Researcher: A phenylalanine in one of the loops of cellular retinoic acid-binding protein 1 offers a large greasy ring to a possible partner. That protein is our target, and the binder is a nanobody.

The target sequence is: MVDAFCATWKLVDSHNFDDYMKALGVGFTTRQVGNVTKPTVVIGQDGDKVVVKTLSTFRNTEISSKLGEEFDETTPDDRHVKSTFTMEGDKFVQVQKWDGKETKFVRELKDGKMVMVSLEYRHR

The starting nanobody is: QVQLQESGGGLVQAGGSLRLSCVASGRTFSNSLTVWFRQAPGKERKFVAAILRGKTEYAESVKGRFTISRDNAKNTVHLQMNSLKPEDTAVYYCHSSPGPYGPEYWGKGTQVTVSS

Computed backbone of the complex, before any changes:
Amino acid sequence: MVDAFCATWKLVDSHNFDDYMKALGVGFTTRQVGNVTKPTVVIGQDGDKVVVKTLSTFRNTEISSKLGEEFDETTPDDRHVKSTFTMEGDKFVQVQKWDGKETKFVRELKDGKMVMVSLEYRHR
Amino acid sequence: QVQLQESGGGLVQAGGSLRLSCVASGRTFSNSLTVWFRQAPGKERKFVAAILRGKTEYAESVKGRFTISRDNAKNTVHLQMNSLKPEDTAVYYCHSSPGPYGPEYWGKGTQVTVSS
């Protein structure tokens, strides 16, 4: 259930996030700035919608969608993507698609922390 | 083509101040993330400070000593460096990019040397 993820989360370790950005082709400068801004992520529910807010120095974002429904998102790194939230078991999953590319953003709960893992898939 | 030109570097004693300037041509700073990096000899470039639309971030090692600011009328970004320490010795580079996947524009750098 996504309600286990509904909380305020502070970034405490950005190693996986830096590797994720490298895999997306994000430049050195943007990654360095991302590593120092240490965003806060707020996950909640509004009825049958999941709400994800990202709060940082240079950009705040808020997205809201029902599980399984595709929605438009402008990411903090300024990609214009099609996103879908799903649950895969106890993992909160987001798939982003743009310009023939795809990334899968997996959130897990481990030892009282939210851990994010990203996998990149290419279309054929 | 964007060109960035840094100035204001030099030799200064510890505890002193310098003000670096970065002037852009070919585009404006107003909607671009502008970043100062520094590179000590034999080391990789390290983040110093960034500014976007009046919001700023600093490396922990320079907080309270350095101030980044923007003068849109002169298309210039400044780095005011106070209470300088020998470990601040580096080549300081100005950087601008239109976005995370766009080209990264770098200046040629300006040398800052802090003697004890």

Modeller: That ring is the target's F58, with each chain numbered sequentially rather than by an antibody scheme. All structures and outcomes here are model predictions, so experiments might show something different. The starting nanobody has no reliable pose. Each step makes substitutions in the parent, meaning the best binder so far.

Researcher: Can you tell me whether P100Y, in CDR3, damages the interface?

Modeller: No, predicted binding holds. An aromatic ring replaces the rigid proline, but neither version settles on the target, so the parent stays.

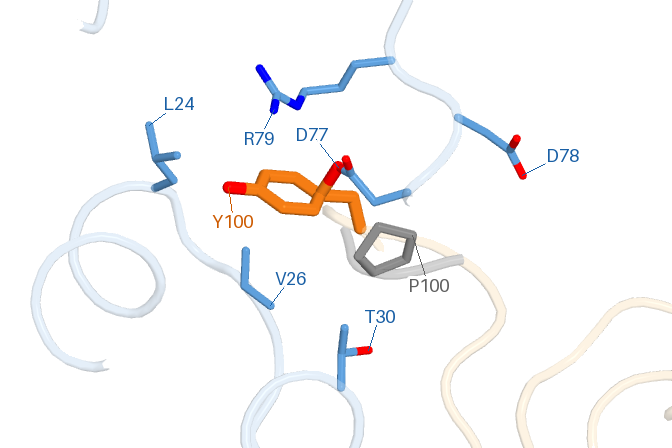
P100Y near target L24, D77 and D78, with the old side chain gray, the new one orange and the target's residues blue. Each close-up shows one of several predicted models, with close polar atoms joined by dashes; only those that persist from model to model count as bonds in the text.

Researcher: After Y101I, next door, how well does the nanobody bind?

Modeller: Probably about as well as before, by the prediction. Exchanging the ring for a branched hydrocarbon leaves the pose uncertain, and it is not kept.

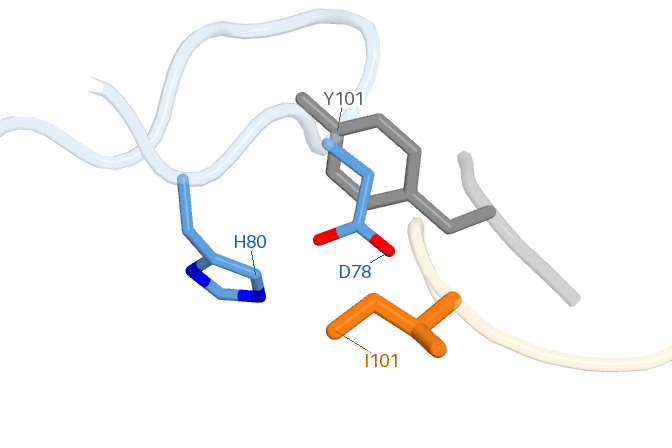
Y101I near target D78 and H80, with the old binder laid onto the new pose.

Researcher: Explain what A50N, in CDR2, does to binding.

Modeller: It impairs predicted binding and is dropped. Asparagine is larger and more polar than alanine, but without a dependable pose, contacts cannot say whether that matters.

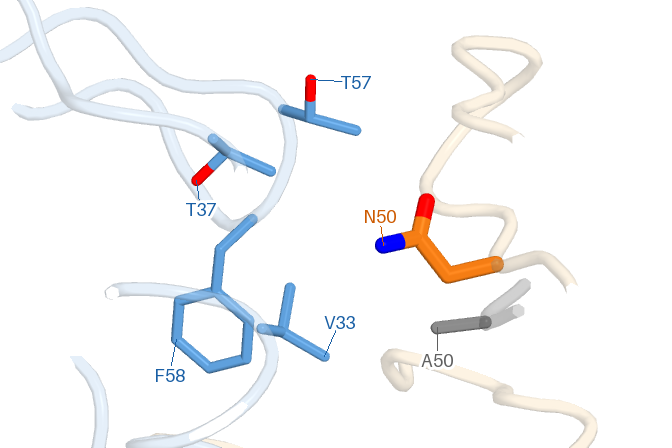
A50N with target V33, T57 and F58.

Researcher: Do V35A, E57Q and Y101I together harm the interface?

Modeller: Yes, modelled binding suffers, so the parent stays. Y101I was neutral alone, which casts suspicion on the smaller CDR1 side chain or the lost CDR2 charge, though no pose is firm enough to explain it.

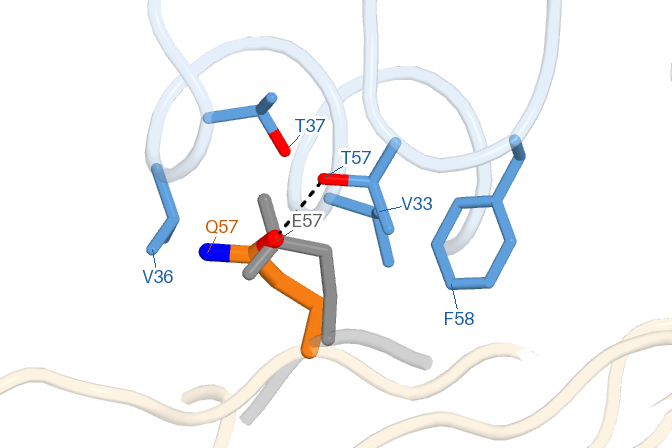
E57Q with target V36, T57 and F58.

Researcher: How well does it bind with L52I, in CDR2?

Modeller: Less well, the prediction says, and leucine stays. Isoleucine is just as greasy but branches closer to the backbone, so shape may matter. The pose remains unresolved.

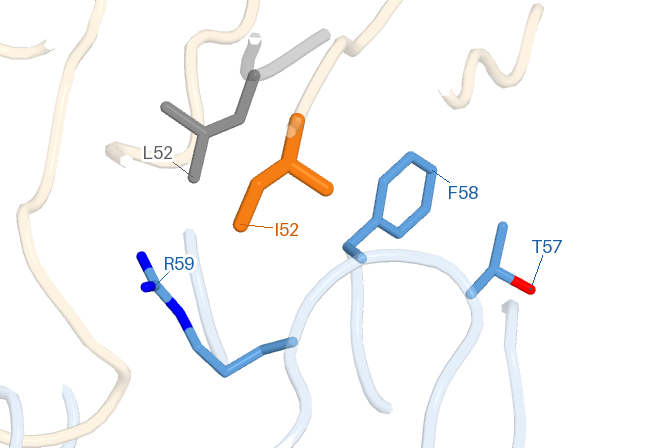
L52I with target T57, F58 and R59.

Researcher: What do Y58S in CDR2 and E104K in CDR3 do?

Modeller: They enhance predicted binding and give a new parent, now with a credible pose. The binder's S58 has no steady contact, and its K104 only grazes target T29. Those contacts hardly explain the gain, and neither substitution can take the credit alone.

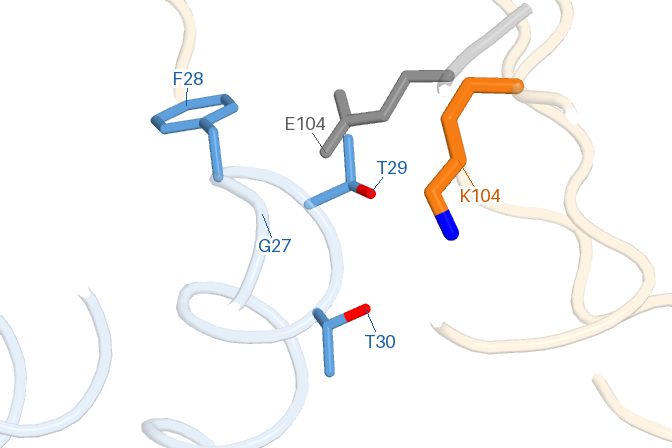
E104K with target G27, F28, T29 and T30.

Researcher: Is the interface damaged by K55Y, T56H and Y101K?

Modeller: Yes, binding is expected to suffer, and all are discarded. In the parent, binder K55 rests on target F58, T56 brushes target T57 and F58, and Y101 lies against target D78. With both loops altered the pose becomes uncertain again, and the blame cannot be divided.

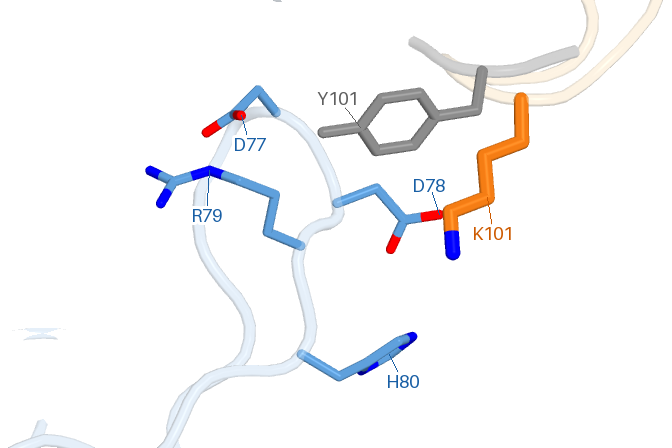
Y101K with target D77, D78 and R79.

Researcher: After Y101R alone, how well does it bind?

Modeller: Better than before in the model, so this becomes the parent. Tyrosine simply leaned on target D78. Arginine keeps that contact, forms a salt bridge with D77 and hydrogen-bonds to the backbone of L24 and D77. Its long reach and several donors plausibly suit this acidic patch, despite the like charge of target R79 nearby. Elsewhere, binder H95 gains a hydrogen bond to target T29, and binder P100 settles against D78.

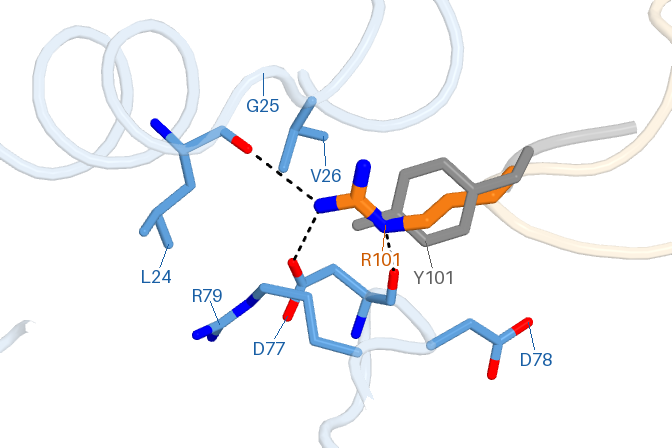
Y101R with target L24, D77, D78 and R79.

Researcher: Explain the effect of E57S, P100S and R101S.

Modeller: They greatly impair predicted binding and are rejected. At binder position 57, serine still meets target F58 but loses glutamate's hydrogen bond to T57. S100 only skims target R59 and D78, where proline sat against D77 and D78. S101 makes a backbone hydrogen bond to D78 in place of arginine's whole network. Binder L33 and V35 also leave target V33. Several of these losses may contribute.

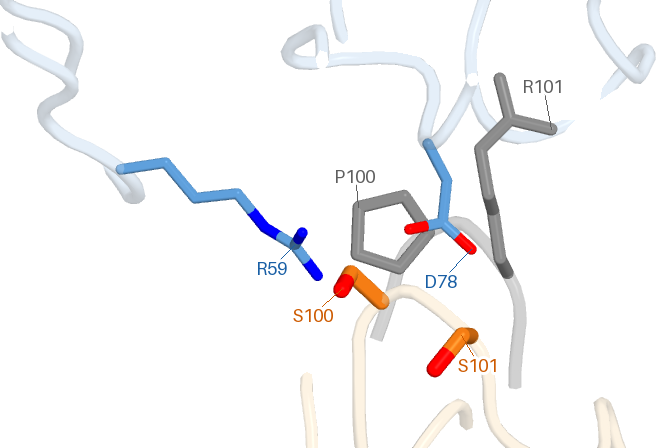
R101S and P100S near target R59 and D78, with the old binder laid onto the new pose.

Researcher: Does K104E, restoring the original residue, hurt the interface?

Modeller: No, it benefits predicted binding and is carried forward. Lysine only grazed target T29 and T30. Glutamate lies against G27 and F28 and hydrogen-bonds to the backbone of F28 and T29, as well as to the T29 side chain. A helix begins here, and the free backbone NH groups of a first turn typically welcome a carboxylate. Binder L33 and V35 shift onto T29 and H95 reaches F28, while a few other contacts lapse. This hints that Y58S drove the earlier paired gain, although the parent has changed since.

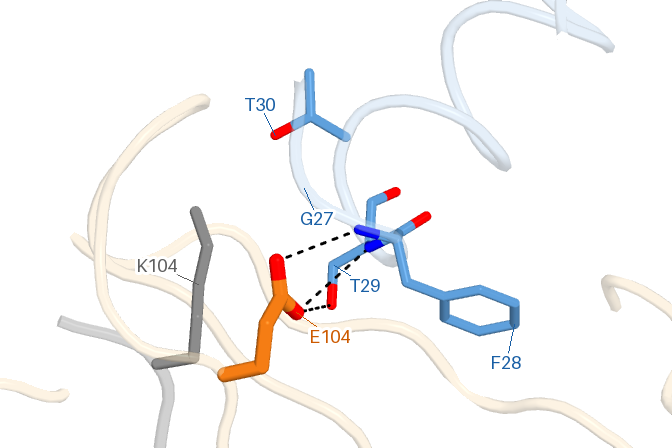
K104E with target G27, F28, T29 and T30.

Researcher: With K55R, P98E and G99S, how well does it bind?

Modeller: About as well as before, by the prediction, so the parent stays. Binder R55 adds target T57 to lysine's contact with F58, position 98 finds no steady partner either way, and S99 brushes target D78 as well as T30. Binder R101 trades some contacts for others, with no evident net benefit.

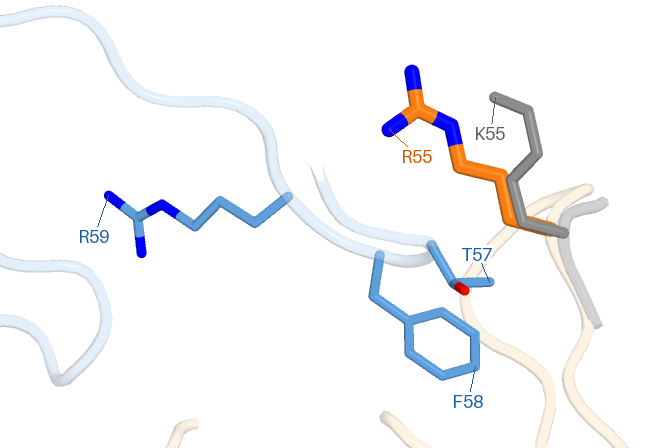
K55R with target T57, F58 and R59.

Researcher: What do S32D in CDR1, and S97A and G99S in CDR3, do to binding?

Modeller: They enhance it in the model, and all three enter the parent. Binder A97 sits against target T29, which serine only grazed, so a small nonpolar group may fit well there. Position 32 has no steady contact before or after, and S99 again touches T30 and D78 lightly. Binder L33 gains target T30 and F37 regains T29, while R101 loses its hydrogen bond to the D77 backbone and E104 its packing on F28. No single substitution is shown to be responsible.

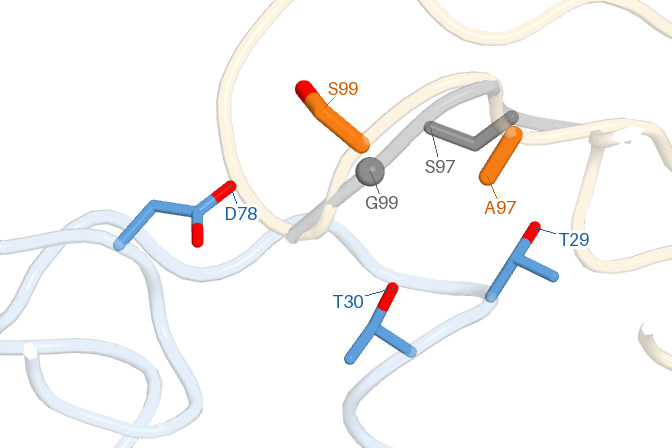
S97A and G99S with target T29, T30 and D78.

Researcher: Would T56V, R101L and E104P damage the interface?

Modeller: Yes, predicted binding suffers badly, and they are dropped. Binder V56 brushes target T57 and F58 just as threonine did. L101 touches D77 but cannot form arginine's salt bridge or its hydrogen bond to L24, and P104 loses glutamate's hold on the helix. Binder R45 and W106 pick up target F28, apparently too little to replace two polar anchors.

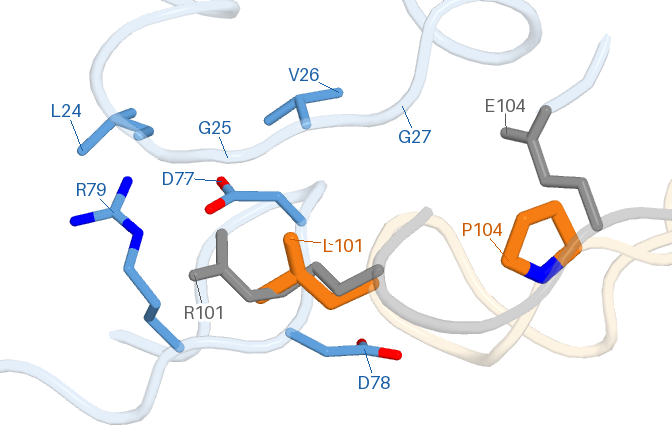
R101L and E104P with target L24, G27, D77 and D78.

Researcher: After P100T, R101L and E104D, how well does it bind?

Modeller: Far less well in the prediction, so the parent stands. Binder T100 hydrogen-bonds to target D78 but gives up proline's packing and its backbone hydrogen bond with G27. Neither L101 nor D104 holds a steady contact. Aspartate keeps the charge and may be too short to reach the helix, though the accompanying substitutions could also have displaced the loop.

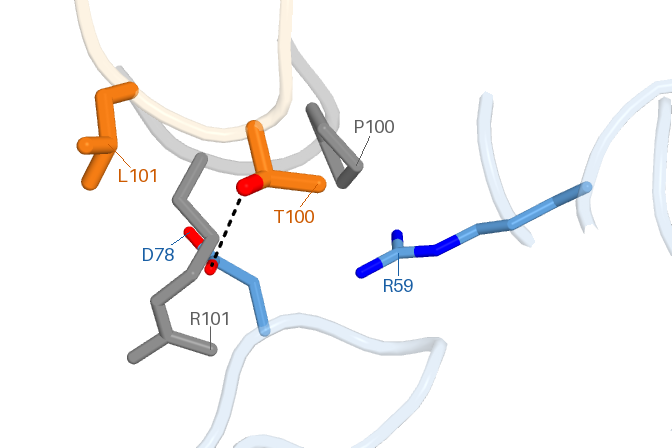
P100T and R101L near target R59 and D78, with the old binder laid onto the new pose.

Researcher: Explain what V35I and L52V do.

Modeller: They sharply impair modelled binding and are not kept. Binder I35 adds target Q32 to valine's contact with T29, while binder F37 loses T29. V52 still meets target F58, as leucine did. Such modest shifts do not explain so large a drop. Still, L52I also fared worse, so branching near the backbone may be unwelcome at 52.

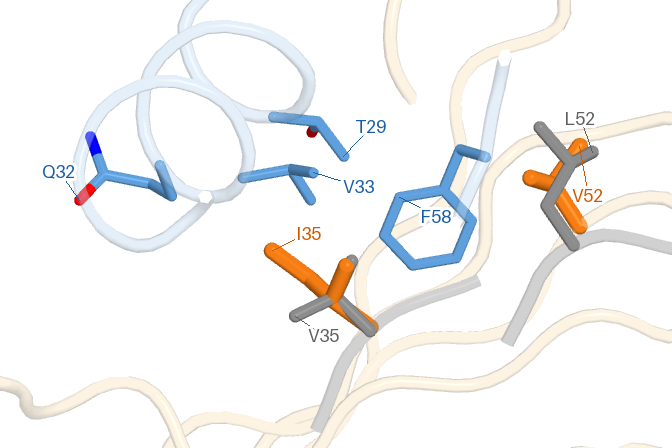
V35I and L52V with target T29, Q32, V33 and F58.

Researcher: Does E57Y harm the interface?

Modeller: Yes, binding is predicted to suffer, and glutamate stays. Tyrosine spreads over target V36, T37, T57 and F58 and hydrogen-bonds to the V36 backbone. However, glutamate's hydrogen bond to T57 goes, and binder K55 loses T57 too. That specific polar pairing seems worth more than broader coverage.

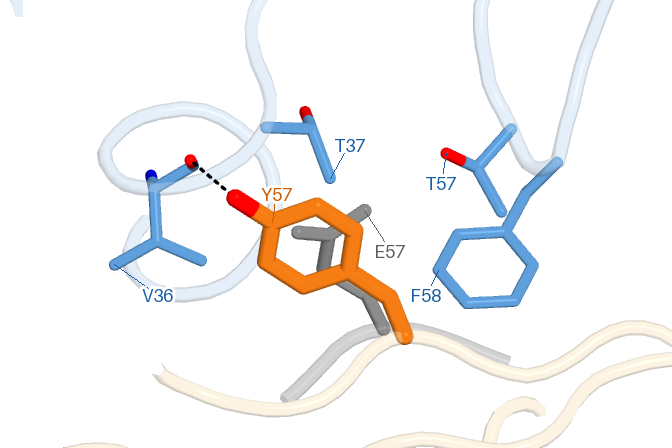
E57Y with target V36, T37, T57 and F58.

Researcher: How well does it bind after H95W, in CDR3?

Modeller: Far less well, according to the model, and it is rejected. Histidine lies against target F28 and T29 and hydrogen-bonds to T29, whereas tryptophan keeps only the T29 packing. Binder V35 and A97 lose T29 and L33 loses T30, suggesting that the larger ring pushes its neighbors off the helix.

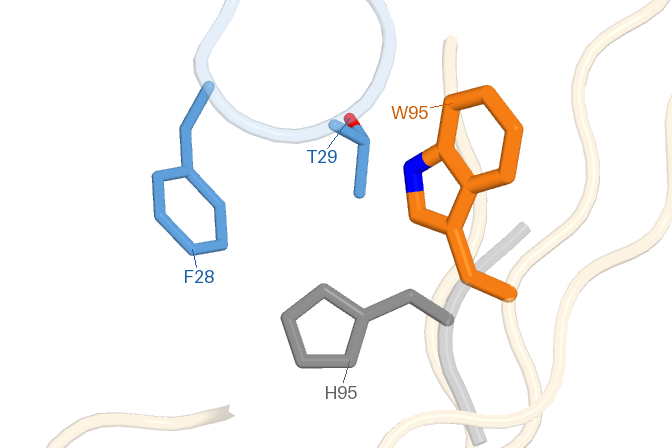
H95W with target F28 and T29.

Researcher: What do A50P and R101W do to binding?

Modeller: They severely impair predicted binding, and no reliable pose remains. In the parent, binder A50 sits against target F58 and R101 bridges to D77. Proline may distort the strand, and tryptophan has no charge to offer, but the effects cannot be separated. The parent stays.

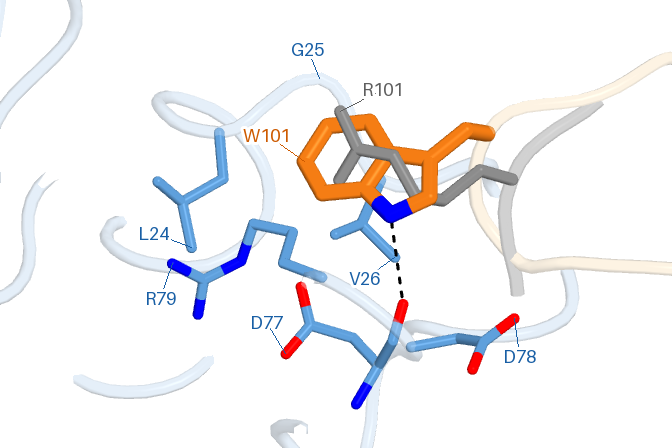
R101W with target L24, D77, D78 and R79.

Researcher: Which design is best overall?

Modeller: The one carrying S32D, Y58S, S97A, G99S and Y101R, with E104 restored. It has a confident modelled interface and is predicted to bind far better than the start.

Its sequence is: QVQLQESGGGLVQAGGSLRLSCVASGRTFSNDLTVWFRQAPGKERKFVAAILRGKTESAESVKGRFTISRDNAKNTVHLQMNSLKPEDTAVYYCHSAPSPRGPEYWGKGTQVTVSS

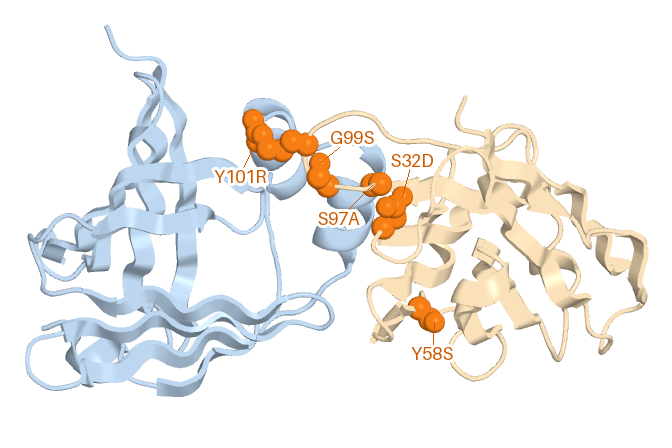
The whole final complex, with the target pale blue, the binder pale orange and the side chains that differ from the start as orange spheres.

Researcher: So what does this target want from a binder?

Modeller: The predictions favor two polar anchors in CDR3. One is arginine at 101, reaching target D77 and the L24 backbone, with P100 alongside on D77 and D78. The other is glutamate at 104, accepting hydrogen bonds where the helix begins at target F28 and T29. Along that helix they favor histidine at 95 for its hydrogen bond, the nonpolar L33, V35 and A97 around T29, and the binder's framework F37 and F47 extending the cover to target Q32 and V36. Target F58 is cradled by binder A50, L52, K55 and E57, with that glutamate also bonding to target T57.

The predictions disfavor lysine at 104, bulky aromatics at 57 or 95, and asparagine at 50. Isoleucine or valine at 52 also looks unpromising, as does giving up arginine at 101, though much of that evidence comes from combined substitutions. Here, well-placed hydrogen bonds and a close fit appear to matter more than touching more of the target.